The target is an iron chaperone from Bifidobacterium tsurumiense.

Target sequence: MTENAVDAKLIEEYIAEQPEERQAILRKVHETIDAAIGQYTATMAYGMPTYRGRRNIIHFASQKHLLGIYPGSQAIVQFAEELKPYKTSKGAIQFPFDKPIPYELIGRIAKWGYGQQS

Starting minibinder sequence: SREELKKKIDSFLEKVLKLFSSDDEAFKGVSEEVEKLSMDLVSAIDEDDFSDEELLDKYNKLKNKLN

However plausible they look, the structures and binding effects here are all computed, not measured.

## Step 1: Position 14

We begin by changing the binder's E to A at position 14, and predicted binding improves over the starting design. The glutamate rests against the target's G47, whereas alanine only grazes that residue and Y46. Perhaps this spot has little use for a long, charged side chain. The variant becomes our baseline, the design we build on.

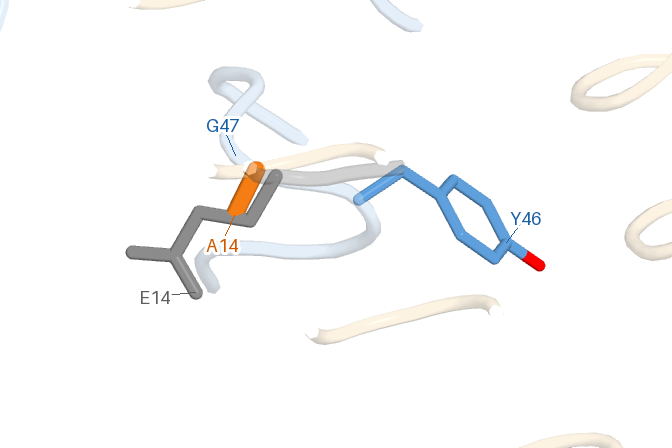
E to A at position 14, with the old side chain in gray, the new one in orange, and target residues Y46 and G47 in blue. In every panel, a dashed line is a polar contact in that particular model; some don't hold up in repeat predictions, and the text doesn't count them.

## Step 2: Position 47

So, E to Y at position 47 versus the baseline: the variant is predicted to bind far more weakly. The glutamate lies against the target's G72 and S73, hydrogen bonding to both the backbone and side chain of that serine. With tyrosine, the binder cannot be placed reliably, so we can only suspect that those bonds are missed. We keep glutamate.

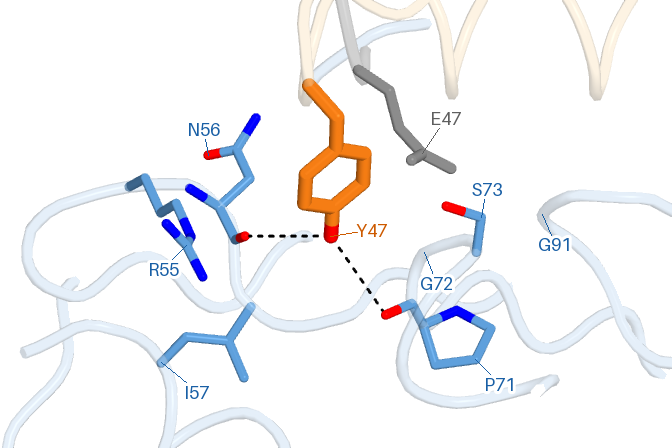
E to Y at position 47, with target residues including N56, G72 and S73.

## Step 3: Position 46

With D to N at position 46, computed binding strength seems level with the baseline. The aspartate hydrogen bonds to the target's Y46, N56 and H59, and asparagine retains the bonds to Y46 and H59. Apparently the negative charge is dispensable, but with nothing gained, aspartate stays.

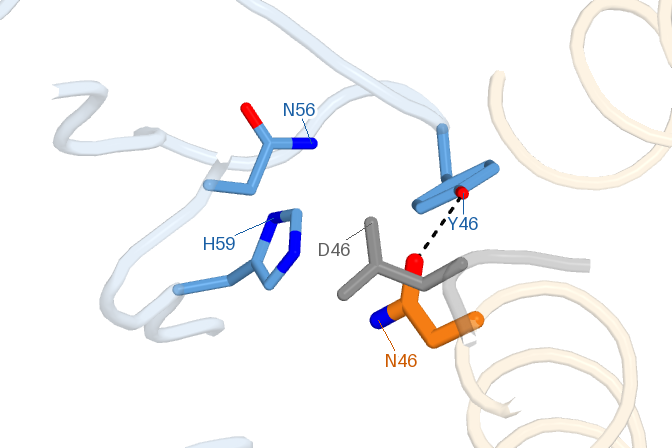
D to N at position 46, with the target's Y46, N56 and H59.

## Step 4: Positions 13, 20, 45 and 46

Now take L to W at position 13, F to Y at 20, I to V at 45 and D to M at 46. Modelling them together suggests poorer binding.

Methionine sits against the target's Y46, H59 and Y70 but gives up the aspartate's hydrogen bonds. The other mutated positions keep their partners, and tryptophan also reaches the target's Q63. Meanwhile, the binder's L17 and V42 lose touch with the target's M48. Either the polar or the greasy losses could matter, and we adopt none of these mutations.

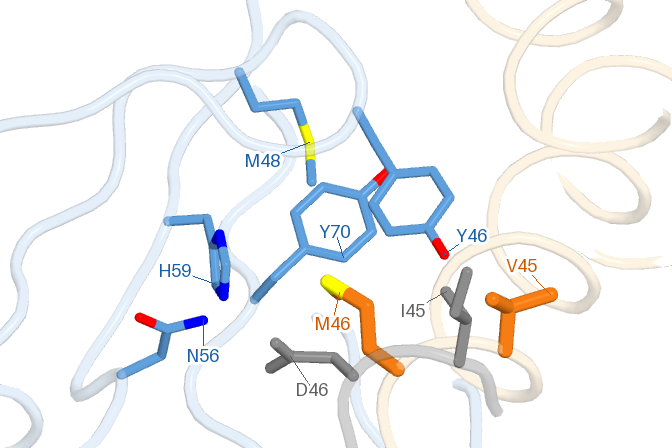
D to M at position 46 and I to V at 45, with the target's Y46, M48, N56, H59 and Y70.

## Step 5: Position 49

D to E at position 49: predicted binding holds steady. Either acid in this binder loop makes a salt bridge with the target's K90, so the extra length seems unimportant. The baseline is unchanged.

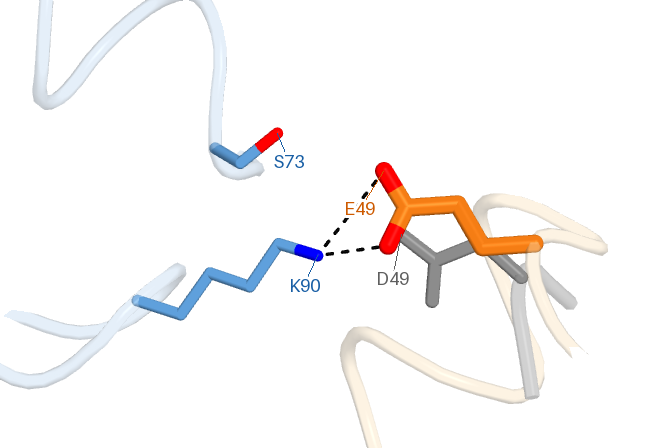
D to E at position 49, with the target's S73 and K90.

## Step 6: Position 47 again

Set E to L at position 47 against the baseline, and the variant is expected to bind more weakly. Leucine's side chain cannot hydrogen bond to the target's S73. The binder shifts, and the leucine meets the target's Y46 instead. Together with the tyrosine result, this suggests that the glutamate's polar contacts help position the binder, and we retain it.

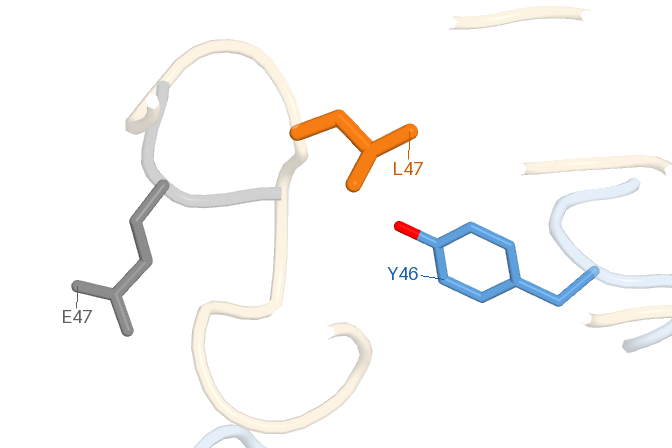
E to L at position 47 beside the target's Y46, with the old binder overlaid on the new pose.

## Step 7: Position 14 again

For A to L at position 14, modelled binding strength seems lower than the baseline's. Both side chains merely brush the target's Y46 and G47, so the contacts don't explain the difference. Alanine has now outdone two larger residues, which hints at a preference for small size. It stays.

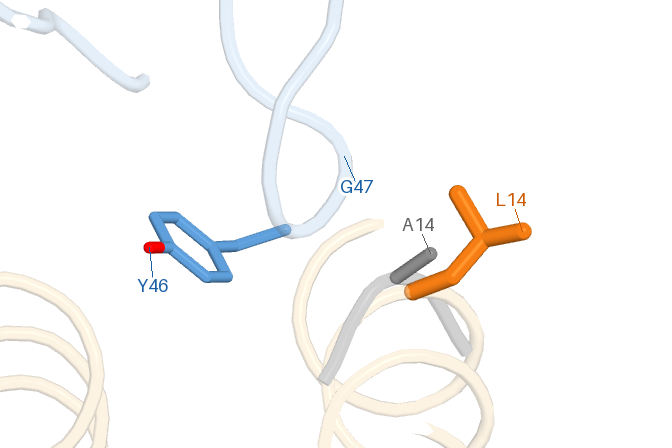
A to L at position 14, with the target's Y46 and G47.

## Step 8: Positions 13, 20, 42 and 50

Here we combine L to M at position 13, F to D at 20, V to A at 42 and F to Q at 50. The calculation suggests much poorer binding.

Valine touches the target's Y46, M48 and Y70, but alanine reaches only Y70. Aspartate adds hydrogen bonds to the target's K64 backbone while putting a charge where a ring was. Methionine keeps the contact with the target's Y46, and position 50 had little contact to lose. Reduced hydrophobic packing is a plausible cause, though no single mutation can be blamed. We discard the set.

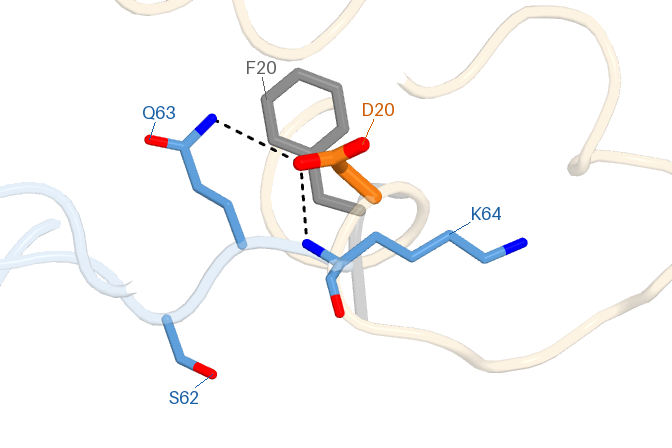
F to D at position 20, with the target's S62, Q63 and K64.

## Step 9: Position 20

F to L at position 20: predicted binding improves over the baseline. Near the end of the binder's first helix, phenylalanine leans on the target's Q63 and K64. Leucine stays against Q63, and its backbone hydrogen bonds to that of K64. Next door, the binder's S21 gains a backbone hydrogen bond to the target's R22. The smaller nonpolar side chain may let this stretch settle more comfortably. We carry leucine forward.

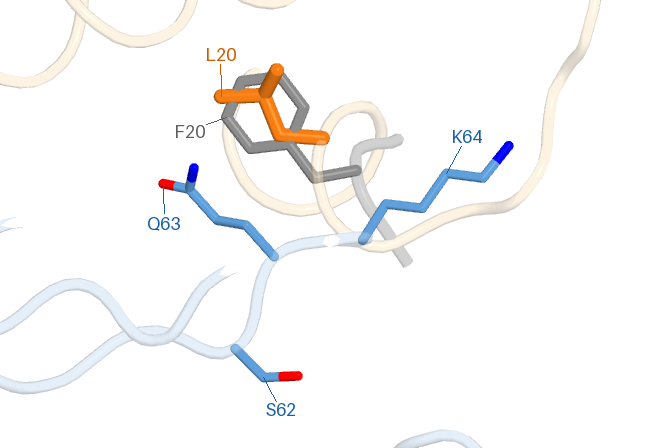
F to L at position 20, with the target's S62, Q63 and K64.

## Step 10: Positions 13, 20, 39 and 42

So, L to V at position 13, L to I at 20, M to H at 39 and V to E at 42 versus the baseline: the variant is predicted to bind far more weakly. The original residues span both binder helices and touch the target's Y46, M48, Q63 and Y70, among others. No dependable bound arrangement emerges for their replacements. Polar groups may be unwelcome in this largely hydrophobic patch, but this step cannot separate the causes. Our baseline stands.

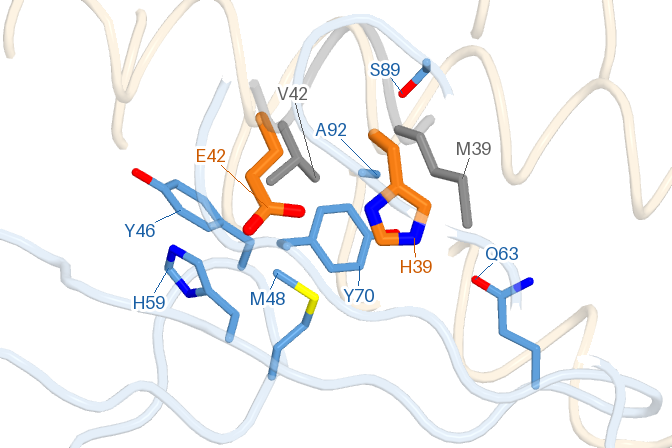
M to H at position 39 and V to E at 42, overlaid on the earlier pose, with target residues including M48, Y70 and A92.

## Step 11: Position 39

With M to H at position 39 alone, computed binding strength seems far lower than the baseline's. Methionine nestles against the target's Y70, A92 and Q94. Histidine gains a hydrogen bond to Y70 but loses A92, perhaps because a rigid ring fits less well than a flexible chain. This mutation could account for much of the previous result, and we keep methionine.

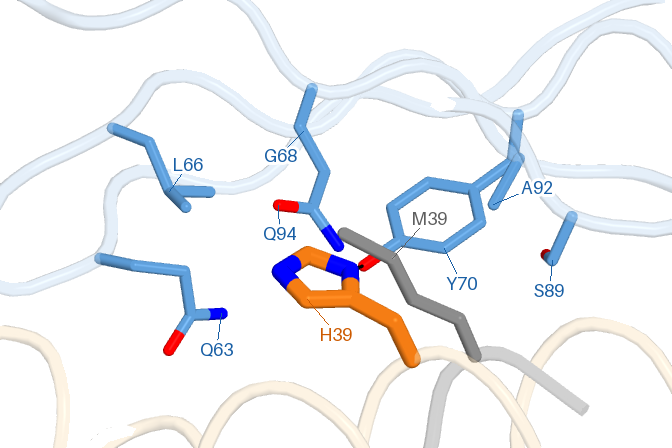
M to H at position 39, with target residues including Y70, A92 and Q94.

## Step 12: Position 35

Evaluating E to I at position 35 suggests better predicted binding. On the binder's second helix, we trade a hydrogen bond to the target's Q63 for packing against its L66. A leucine surface is probably better matched by a hydrocarbon than by an acid. Isoleucine joins the baseline.

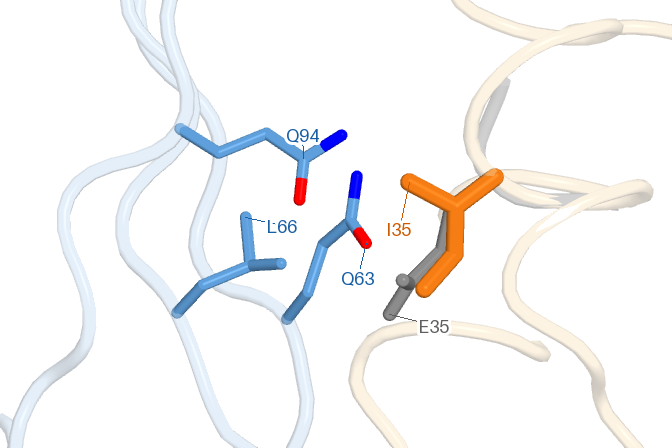
E to I at position 35, with the target's Q63, L66 and Q94.

## Step 13: Position 39 again

M to E at position 39: modelled binding holds steady. Like methionine, glutamate touches the target's Y70 and A92, and it adds hydrogen bonds to S89 and Q94. Elsewhere, the binder's S21 gains hydrogen bonds while its E32 loses a salt bridge to the target's K87. Polarity is therefore tolerated here, which suggests that histidine's problem is shape. Methionine remains.

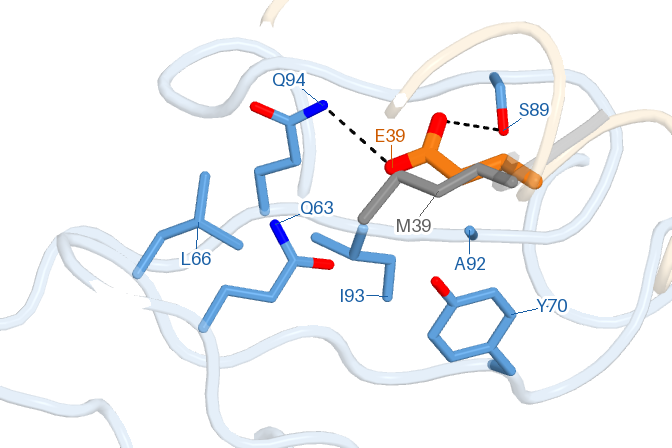
M to E at position 39, with target residues including Y70, S89, A92 and Q94.

## Step 14: Positions 17, 22, 23 and 36

Compare L to V at position 17, S to Y at 22, D to K at 23 and K to L at 36 with the baseline, and the variant is expected to bind more weakly.

Valine still reaches the target's M48, and position 36 remains peripheral. In the binder's loop, tyrosine takes over the aspartate's contact with the target's P19, but lysine finds no lasting partner. The target's R22 loses both its salt bridge to that aspartate and its hydrogen bond to the binder's S21. Charge reversal is a reasonable suspect, though untested alone. We leave these mutations behind.

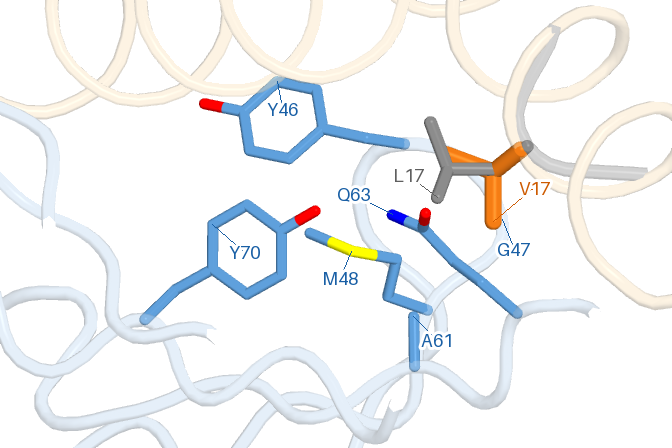
L to V at position 17, with target residues including Y46, M48 and A61.

## Step 15: Position 20 again

For L to H at position 20, predicted binding strength seems far lower than the baseline's. Histidine keeps leucine's contacts and even adds packing and a hydrogen bond with the target's K64. However, the binder's S21 loses its bond to the target's R22, and the binder's D23 leaves the target's P19. Those neighboring losses may outweigh the local gain. We stay with leucine.

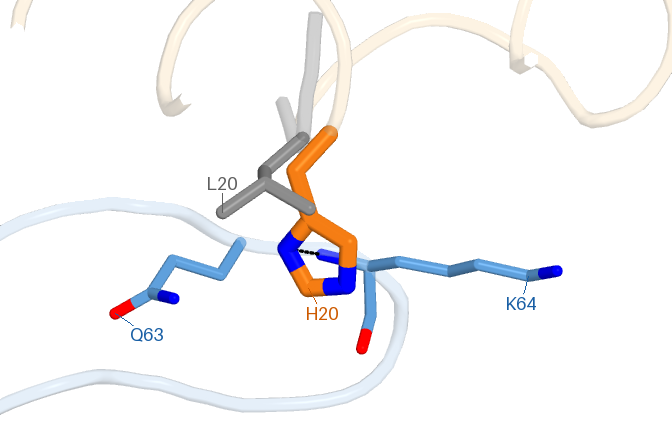
L to H at position 20, with the target's Q63 and K64.

## Step 16: Positions 10, 39, 46 and 50

Next come D to E at position 10, M to V at 39, D to E at 46 and F to A at 50. Modelling suggests much poorer binding.

Position 10 loses its hydrogen bond to the target's Y46 backbone. Valine touches the target's Y70 but falls short of A92 and Q94. Position 46 keeps its hydrogen bonds, and position 50 gives up only a glancing contact. The binder's L20 and I35 also slip off the target's Q63 and L66, respectively. The cost may be spread across several sites, and we take none of the set.

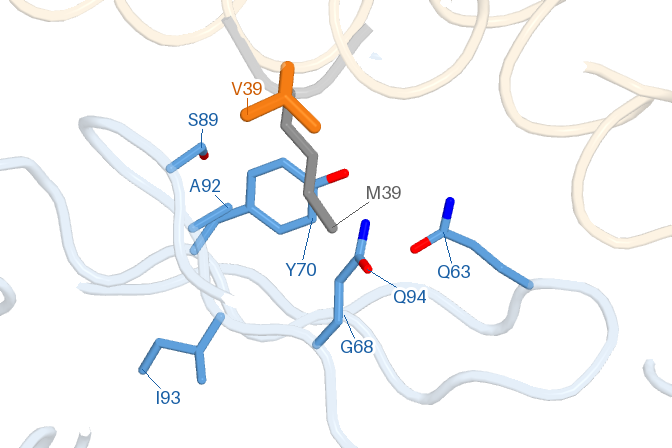
M to V at position 39, with target residues including Y70, A92 and Q94.

## Step 17: Positions 11, 17, 25 and 50

S to A at position 11, L to M at 17, E to P at 25 and F to Y at 50: predicted binding improves over the baseline.

Their own contacts explain little. Methionine meets the target's M48 as leucine does, position 50 still only skims the target's K90, and neither alanine nor proline has a stable partner. Elsewhere, though, the binder's F27 gains packing and a backbone hydrogen bond with the target's K64, and the binder's I35 reaches the target's Q94. Proline might shape the loop and alanine might steady the helix, but we can credit only the group, which we keep whole.

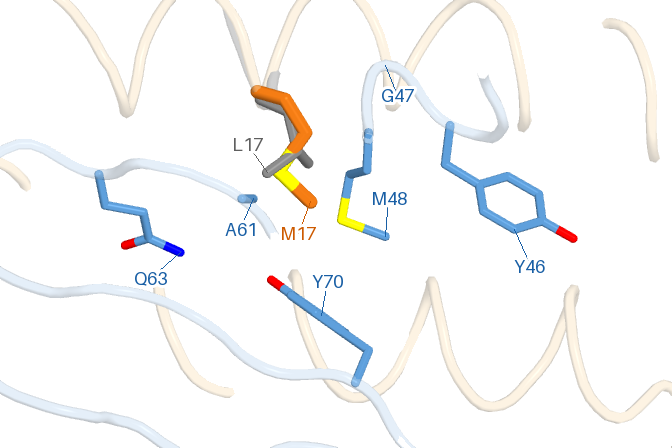
L to M at position 17, with target residues including Y46, M48 and A61.

## What the predictions favor

That variant is our best overall, predicted to bind far better than the start. It carries A11, A14, M17, L20, P25, I35 and Y50.

Final sequence: SREELKKKIDAFLAKVMKLLSSDDPAFKGVSEEVIKLSMDLVSAIDEDDYSDEELLDKYNKLKNKLN

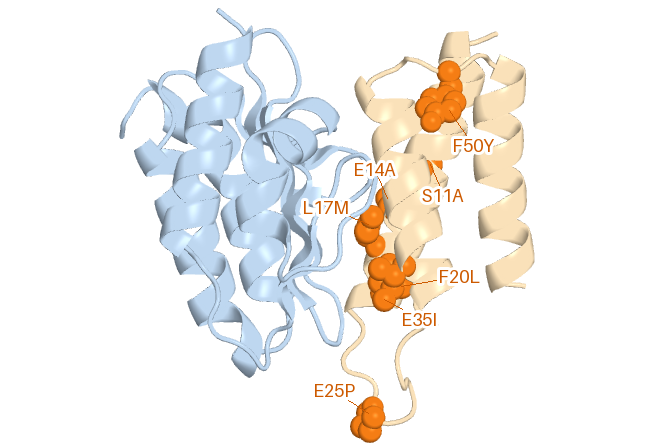
The final complex, with the target in pale blue, the binder in pale orange and side chains that differ from the start as orange spheres.

For this target, the predictions favor a hydrophobic center. The binder's L13 and I45 cover the target's Y46, while the binder's M17 and V42 meet the target's M48. Binder position 39 seems to need a long, flexible side chain, methionine or glutamate, that reaches both Y70 and A92 on the target. The clearest individual gains come from a small alanine at binder position 14, leucine at 20 beside the target's Q63, and isoleucine at 35 against the target's L66.

Around that center, they favor polar partners. The binder's E47 bonds to the target's S73, aspartate or asparagine at 46 bonds to the target's Y46 and H59, and either acid at 49 pairs with the target's K90. The links to the target's R22 also look worth preserving.

They argue against histidine at binder positions 20 and 39, leucine at 14, and leucine or tyrosine at 47. More tentatively, since the evidence comes from combined mutations, they discourage shrinking or charging the binder's V42 and reversing the charge of its D23.